# Tuning a minibinder against a fungal ricin B lectin domain

The target is a ricin B lectin domain-containing protein from the fungal family Aspergillaceae, and the sequence here may represent just one of its domains. The site is a patch of beta strands and adjoining loops, which a 67-residue minibinder meets mainly through its own fourth, fifth and sixth strands. All structures and binding effects described here come from computer modelling, with no laboratory measurements.

Target sequence: MKTFLAIGTLAAFCQSALGLNPGAYTIGSAALQDSQVLSEIDDANGPLVFSTKNNDSNQVWIFNLTGTYREFLIQSQNGGYINCGTIPGSPCFSGDEPEIYIAEQVTDHGYELVAKQTGYFLRADGQNLKIAEYDGGQPDEEFILTSIQ

Starting binder: MRTVRYRLIGDSIEVQVDDEPPQVYPISGDPIVVDNEDNVALIFWQRDPDGRVKAGSRLPVDNPIEQ

Predicted structure:
Amino acid sequence: MKTFLAIGTLAAFCQSALGLNPGAYTIGSAALQDSQVLSEIDDANGPLVFSTKNNDSNQVWIFNLTGTYREFLIQSQNGGYINCGTIPGSPCFSGDEPEIYIAEQVTDHGYELVAKQTGYFLRADGQNLKIAEYDGGQPDEEFILTSIQ
Amino acid sequence: MRTVRYRLIGDSIEVQVDDEPPQVYPISGDPIVVDNEDNVALIFWQRDPDGRVKAGSRLPVDNPIEQ
Repeated sequence: MKTFLAIGTLAAFCQSALGLNPGAYTIGSAALQDSQVLSEIDDANGPLVFSTKNNDSNQVWIFNLTGTYREFLIQSQNGGYINCGTIPGSPCFSGDEPEIYIAEQVTDHGYELVAKQTGYFLRADGQNLKIAEYDGGQPDEEFILTSIQ
Repeated sequence: MRTVRYRLIGDSIEVQVDDEPPQVYPISGDPIVVDNEDNVALIFWQRDPDGRVKAGSRLPVDNPIEQ
């Protein structure tokens, strides 16, 4: 078989199979203005909020693969890991305890994030990041991941 | 009390809730099975007929999920 059919198949498969590339991102929300990105307050070990972009390390999130496709540890440039605990409605924090998140692209630039431990979707509830026990598909569950160089 | 069984069929997932007829959904990626003391759930992302990924689905269950 010639490889040209495989190239067409690979192109479609690559769009879905490659997933999110590891690297540094800002994290926005489809439910918020484009200027609002996920931020550490003051330092690591605090609650996470969406706030106006400031070009600082407290808004830079490193997505590192855990060795499994689409599974990431998400760590601020300051070293804190995103951790949302296990209780629906609970706020997410940046801290020393890592948590694995599954990232699945649902729009051209939007991703849903699911905590692997609980299967709960991350949600932007106003300016706060939380977990929720409902299905995906809401704008407040769609995160805009923008690569930083 | 909700019982969920699933199996993978090609690029799709067959899901049966309780004694209802099985439903088959085209999916993106593997499903996520959460099976711990306080939380049992099946999570998967469906594809629409265009092949685009729809929002994820979360099916909470009361009993261990069978494959």

Each trial makes substitutions in the current lead, the best binder so far, and is judged against it. The first lead is the starting binder.

## Strands four and six

Trial 1. What does I32L/A55V do? The binder's I32, on strand four, rests against the target's I102, while A55, on strand six, lies against the target's G136.

Result: Predicted binding is greatly reduced, and no reliable bound arrangement emerges. Leucine moves a branch point and valine adds bulk, so either could disturb the fit.

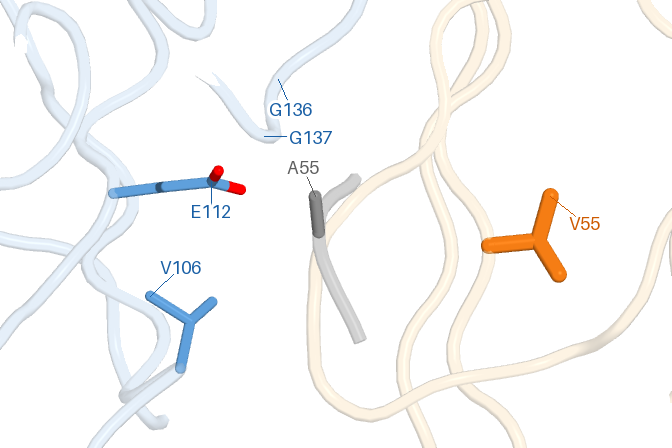
A55V near target V106, E112, G136 and G137 in an overlay, with the old side chain gray, the new one orange and target residues blue, as in all the close-ups. Here and below, any dashes link polar atoms that lie close in one sampled model; the discussion ignores those that don't recur across predictions.

Trial 2. How does V34H/G56Q fare? V34 sits against the target's T118. The backbone of G56 hydrogen-bonds to the target's E112 and to the backbone of G136.

Result: Predicted affinity is far lower, with no trustworthy pose. Glycine may allow a close backbone approach that glutamine obstructs, though the larger histidine could also be responsible.

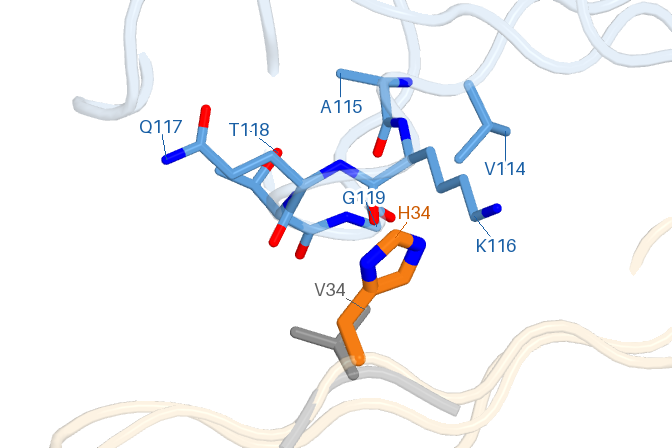
An overlay showing V34H beside target V114 through G119.

Trial 3. What happens with K54Y? This lysine on strand six only grazes the target's V106.

Result: The substitution is expected to reduce affinity sharply, and the model cannot place the binder with confidence. So light a contact does not explain the loss, although a rigid ring may fit poorly where a flexible chain can adapt.

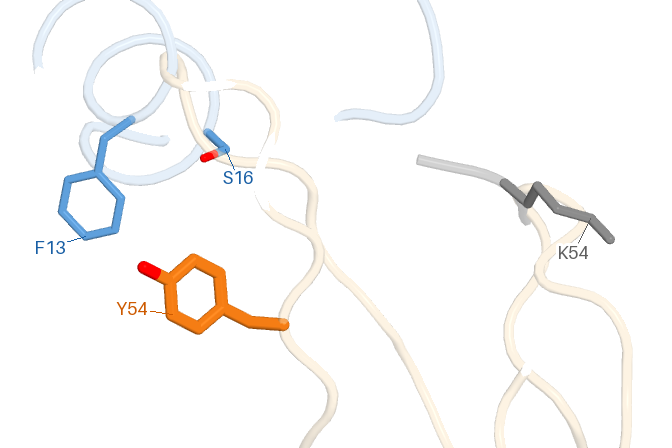
An overlay showing K54Y with target F13 and S16.

## The loop leading into strand six

Trial 4. What is the effect of V53R/A55T? V53, in the loop, brushes the target's E104, Q105 and V106, and A55 lies against its G136.

Result: Predicted binding is improved, and this becomes the current lead. R53 lies along the target's T107 and forms a salt bridge with its E142, while T55 meets G137. The binder's K54 gains a salt bridge to target E104 and a hydrogen bond to the Q105 backbone, although binder S28 and N39 lose hydrogen bonds. Added positive charge plausibly suits this acidic surface, but this trial cannot separate the two substitutions.

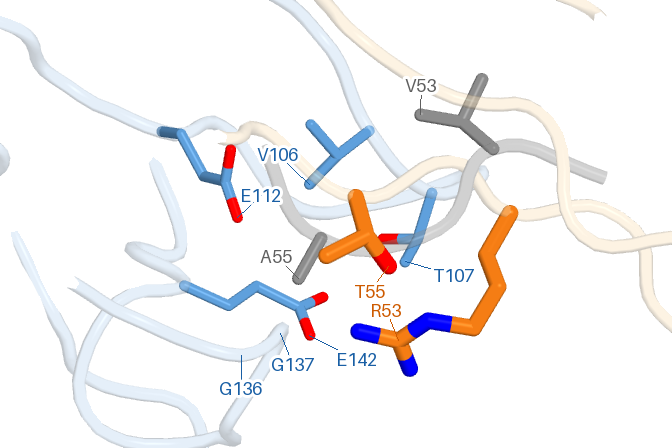
An overlay showing V53R/A55T among target V106, T107, E112, G136, G137 and E142.

Trial 5. What follows from the reversion R53V, with T55 kept? The arginine contacts the target's T107 and E142.

Result: Predicted affinity is lower, so R53 stays. Valine only skims the target's V106 and T107, and the binder's K54 and T55 lose their packing against E104 and G137. This isolates a contribution from arginine, probably through its reach and charge.

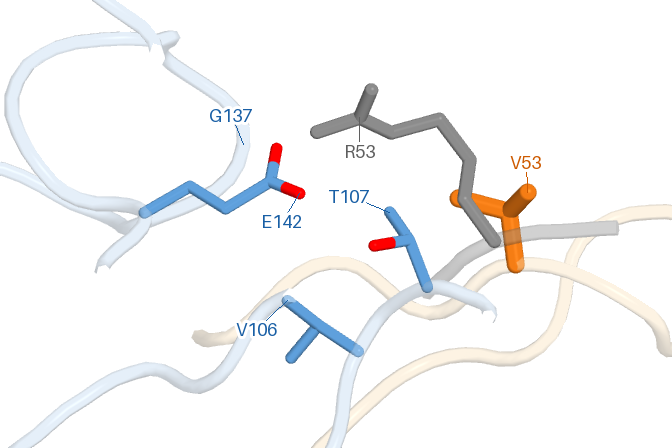
R53V beside target V106, T107, G137 and E142.

## Strand four and nearby loops

Trial 6. How does the complex respond to V34L/R52Y? V34 rests on the target's T118, and the loop residue R52 lightly touches its V106 and T107.

Result: The pair is predicted to destabilize the complex severely, leaving no dependable pose. Leucine may be too long for its spot, or the lost positive charge may matter.

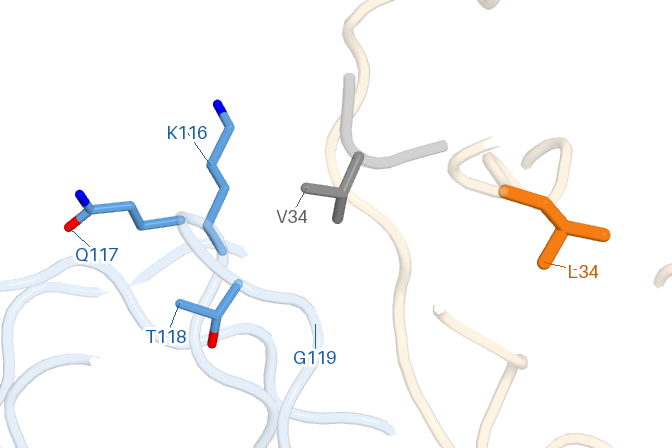
An overlay showing V34L next to target K116, Q117, T118 and G119.

Trial 7. What about P31L/I32L? P31, in a loop, grazes the target's R70, while I32 now nestles against both R70 and I102.

Result: Predicted binding is reduced. L31 still only grazes R70, and L32 makes just glancing contact with the target's R70, I102 and V114. Isoleucine's shape seems to fill this spot better, though removing proline may also loosen the loop.

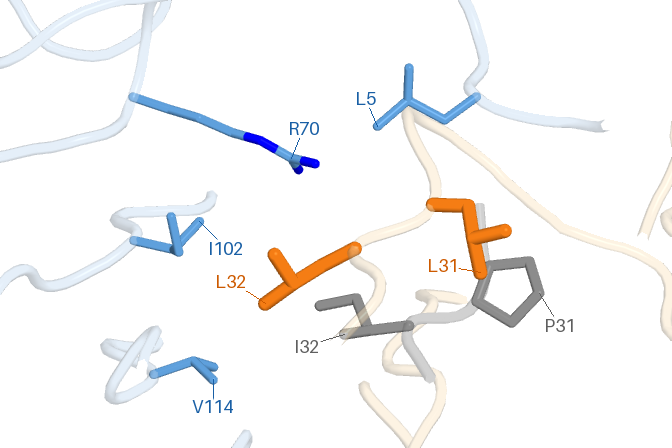
P31L/I32L with target L5, R70, I102 and V114.

## Along strand six

Trial 8. What does S57N/R58K change? S57 brushes the target's F121. R58 hydrogen-bonds to the backbone of target T118 and lies across G119 and Y120.

Result: A large drop in affinity is predicted. K58 bonds to the target's T118 and G119 backbones and forms a salt bridge with E133, but leaves Y120. N57 skims target Y134, and the binder's G56 loses its bond to E112. Lysine may be a poor stand-in for arginine's broad, flat tip, though asparagine could share the blame.

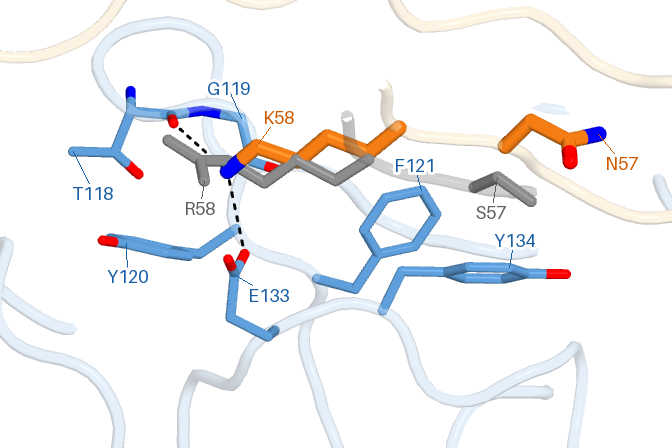
S57N/R58K among target T118 through F121, E133 and Y134.

Trial 9. And R58E alone? It reverses the charge of the side chain that contacts the target's T118, G119 and Y120.

Result: Predicted affinity falls steeply, and no credible pose is found. Glutamate cannot donate a hydrogen bond to a backbone carbonyl, and the target's nearby E133 and D135 probably repel it.

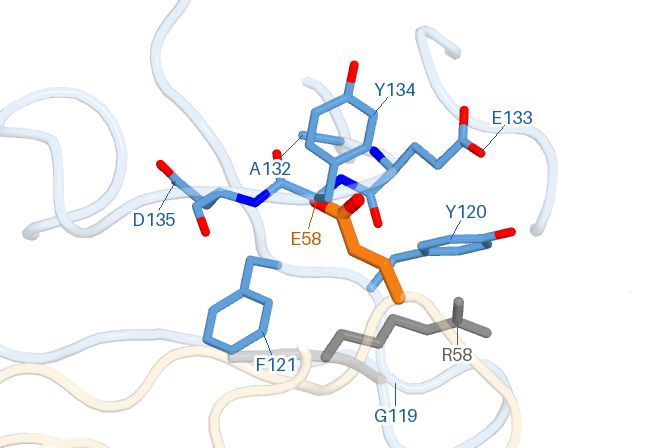
An overlay showing R58E near target G119 through F121 and A132 through D135.

Trial 10. Where does T55A/S57T lead? T55 sits against the target's G137, and S57 has only a faint contact with its F121.

Result: The pair is expected to enhance affinity and is carried forward. A55 lightly touches the target's E112, G136 and G137, while T57 rests against D135. Threonine favors strand conformations and alanine may ease the approach to the target's glycines, but neither effect is isolated.

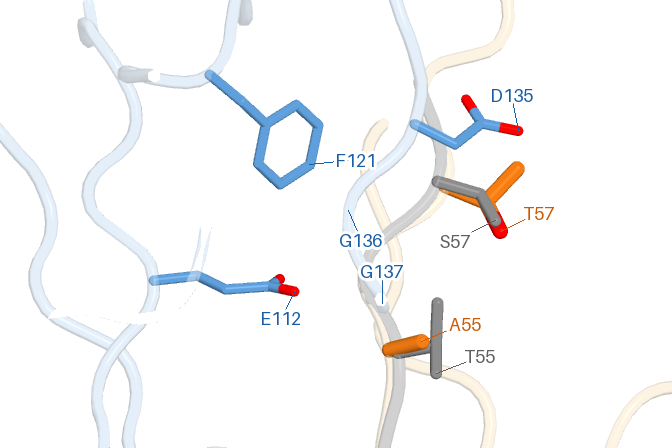
T55A/S57T beside target E112, F121, D135, G136 and G137.

Trial 11. How does S28T/K54V perform? The loop residue S28 now barely reaches the target's E104. K54 lies against E104 and V106, forms a salt bridge with E104, and pairs its backbone with that of V106.

Result: Predicted affinity is lower. V54 keeps the backbone bond and packing with V106 but loses E104, while T28 only brushes the target's Q15 and E104. The missing salt bridge is the likeliest cause, although both positions changed.

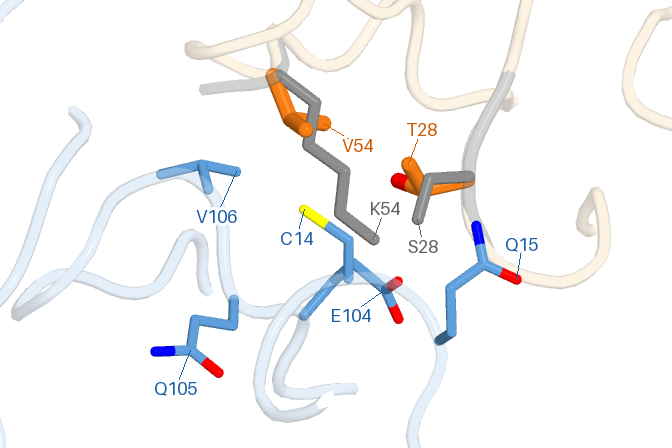
An overlay showing S28T/K54V with target C14, Q15, E104, Q105 and V106.

## Strand seven

Trial 12. What comes of P64L? This proline, near the binder's C terminus, has no persistent contact with the target.

Result: The substitution is predicted to stabilize the complex and joins the current lead. Leucine makes no lasting target contact either, so the interface does not explain the gain. Replacing proline restores a backbone NH, which might help the binder's own strand form.

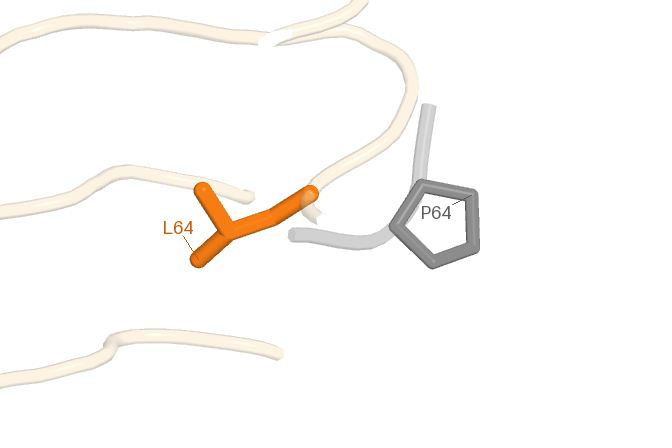
P64L, with no target residue close enough to be drawn.

## Strands four and five and their surroundings

Trial 13. What does V34F do on its own? The valine rests against the target's T118.

Result: Predicted binding is strongly reduced. The ring spreads over the target's K116, T118 and G119, but the binder's R58 loses its bond to T118 and its packing on G119. Binder N39 trades packing on T118 for a hydrogen bond to its backbone. The extra bulk appears to disturb neighboring contacts, so touching more of the target need not help.

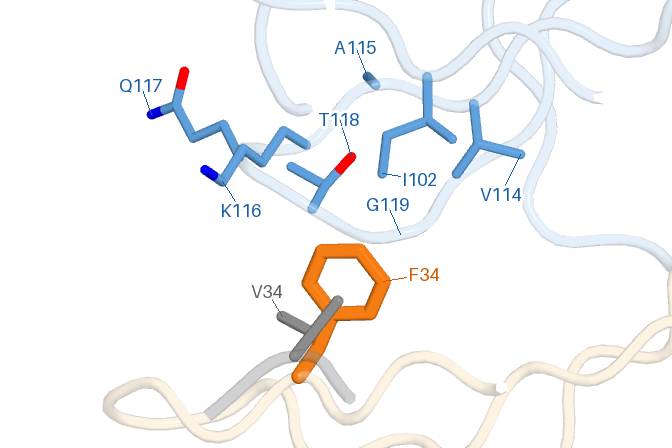
V34F with target I102 and V114 through G119.

Trial 14. How does V34D/A55N compare? V34 contacts the target's T118, while A55 skims its E112, G136 and G137.

Result: Predicted affinity is much lower. N55 settles against the target's G136 and G137 and bonds to the G137 backbone, but D34 merely grazes K116. The binder's I32, N36 and N39 also lose contacts, with target R70, Q117 and T118 respectively. These losses cluster around position 34, suggesting that a charge suits it poorly, though N55 may contribute.

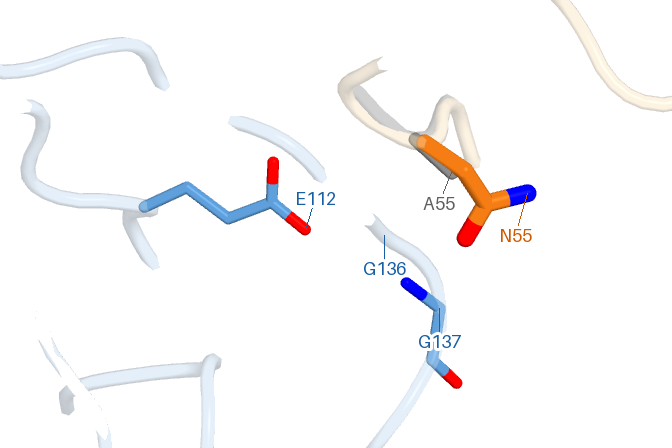
A55N next to target E112, G136 and G137.

Trial 15. What is the effect of D30W? This loop residue hydrogen-bonds to the target's R70 through its backbone.

Result: The substitution is expected to reduce affinity. The backbone bond survives and tryptophan adds no packing, so the contacts offer no clear explanation. Aspartate may help shape the loop or complement the charge of R70.

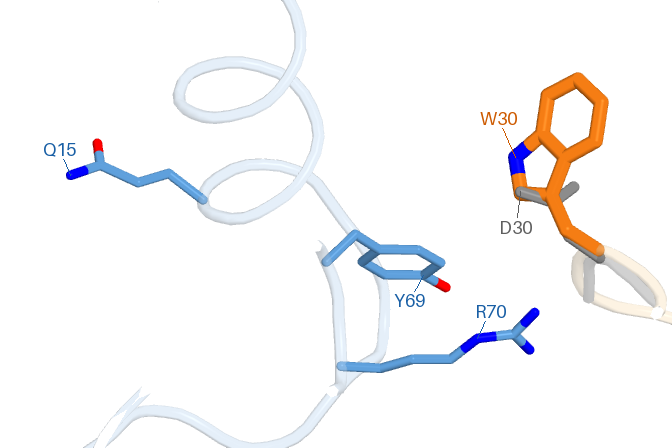
D30W near target Q15, Y69 and R70.

Trial 16. What happens with N39D/W45R on strand five? N39 lies against the target's T118. W45 covers the target's E104 and V114 and hydrogen-bonds to E112.

Result: Predicted binding is drastically reduced, and no convincing pose remains. Tryptophan combines a broad nonpolar face with a hydrogen-bond donor, which arginine may fail to replace even beside glutamates. The new charge at position 39 could also be costly.

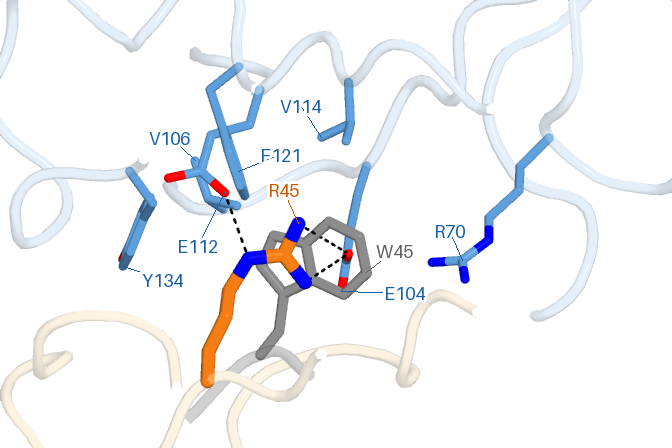
W45R among target R70, E104, V106, E112, V114, F121 and Y134.

## The arginines around strand six

Trial 17. How does R52A/R58K fare? R52 brushes the target's V106, T107 and D108. R58 bonds to the T118 backbone, lies across G119 and Y120, and uses its own backbone to bond with target D135.

Result: The pair is predicted to destabilize the complex substantially. A52 still grazes V106 and T107. K58 bonds to the G119 backbone and shifts toward the target's E133 and Y134, giving up T118, Y120 and D135, while binder G56 loses its bond to G136. As in trial 8, a salt bridge to E133 seems not to make up for arginine's fit, though lysine is again not tested alone.

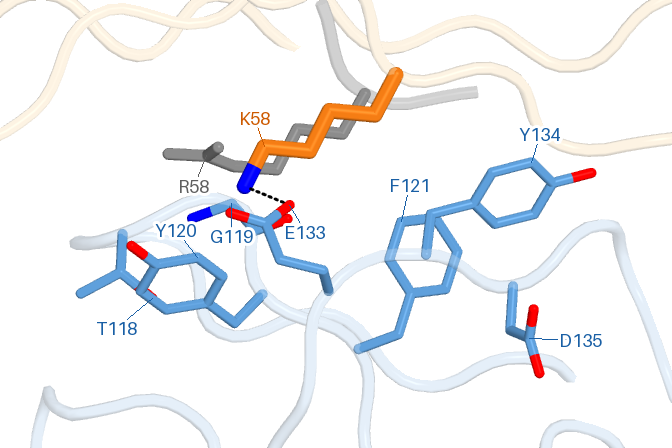
R58K with target T118 through F121 and E133 through D135.

Trial 18. What about R53K? In the current lead, R53 lies along the target's T107 without a steady salt bridge to E142.

Result: Predicted binding is essentially unchanged, and the lead keeps arginine. Lysine rests on T107 in the same way. Together with the valine result, this suggests that a long, positively charged side chain matters here more than its exact tip.

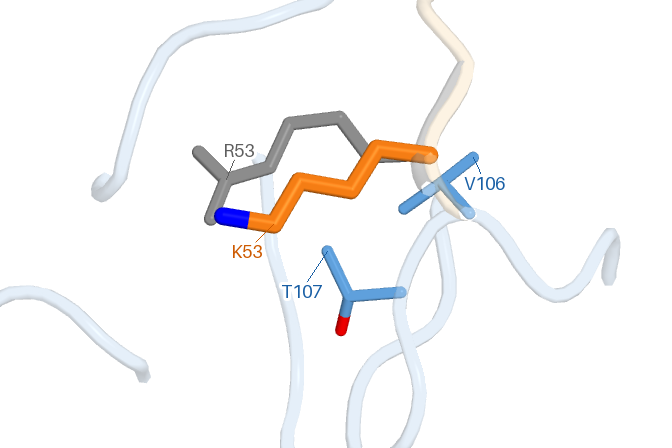
R53K beside target V106 and T107.

## Position 32 on strand four

Trial 19. What does I32W bring? The isoleucine sits against the target's R70 and I102.

Result: Predicted affinity drops markedly. Tryptophan contacts the target's I102 and V114 and bonds to the K116 backbone, but leaves R70. The binder's V34 and W45 pick up new contacts, while N39 loses its packing on target T118. The contacts alone do not explain so large a loss, but the ring may force a less favorable seating.

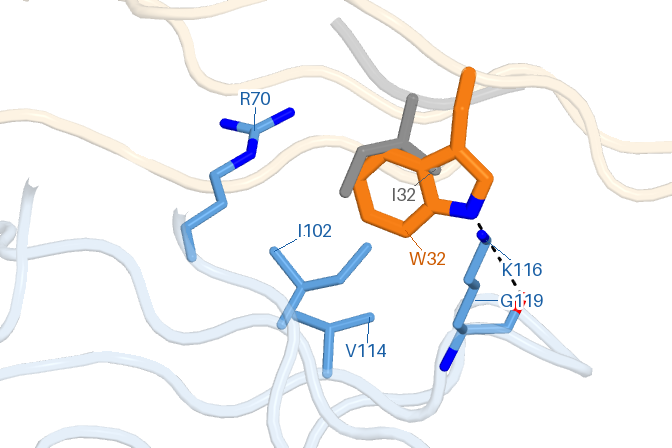
I32W among target R70, I102, V114, K116 and G119.

## What this target wants from a binder

The best design is the lead from trial 12, carrying V53R/S57T/P64L, with position 55 back at alanine. Its predicted affinity is far higher than that of the starting binder, and its interface is modelled with confidence.

Final binder: MRTVRYRLIGDSIEVQVDDEPPQVYPISGDPIVVDNEDNVALIFWQRDPDGRRKAGTRLPVDNLIEQ

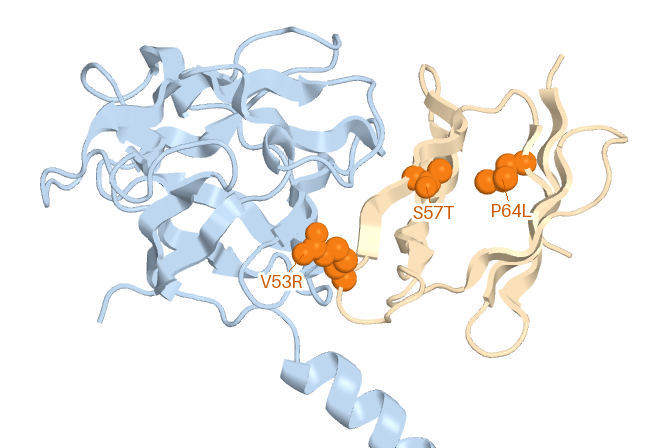
The whole final complex, with the target pale blue, the binder pale orange and the side chains that differ from the start as orange spheres.

The predictions favor compact, branched, nonpolar side chains on strand four: I32 against the target's R70 and I102, and V34 against its T118. Nearby, the binder's D30 and N36 hydrogen-bond to target R70 and Q117. On strand five, I43 meets target G119, and W45 covers E104 and V114 while bonding to E112. G56 on strand six supplies backbone bonds to the target's E112 and G136. Both W45 and G56 look worth keeping, although each was replaced only as part of a pair.

Positive charge is favored in and around strand six. Position 53 takes arginine or lysine along the target's T107, K54 pairs with its E104, and position 58 appears to need arginine across its T118, G119 and Y120. A55 with T57 is favored as a combination, and L64 improves predicted binding without steady target contact.

The predictions argue against large aromatic rings at binder positions 30, 32, 34 and 54, valine at 53 and glutamate at 58. They also discourage adding new contacts at the expense of the existing fit.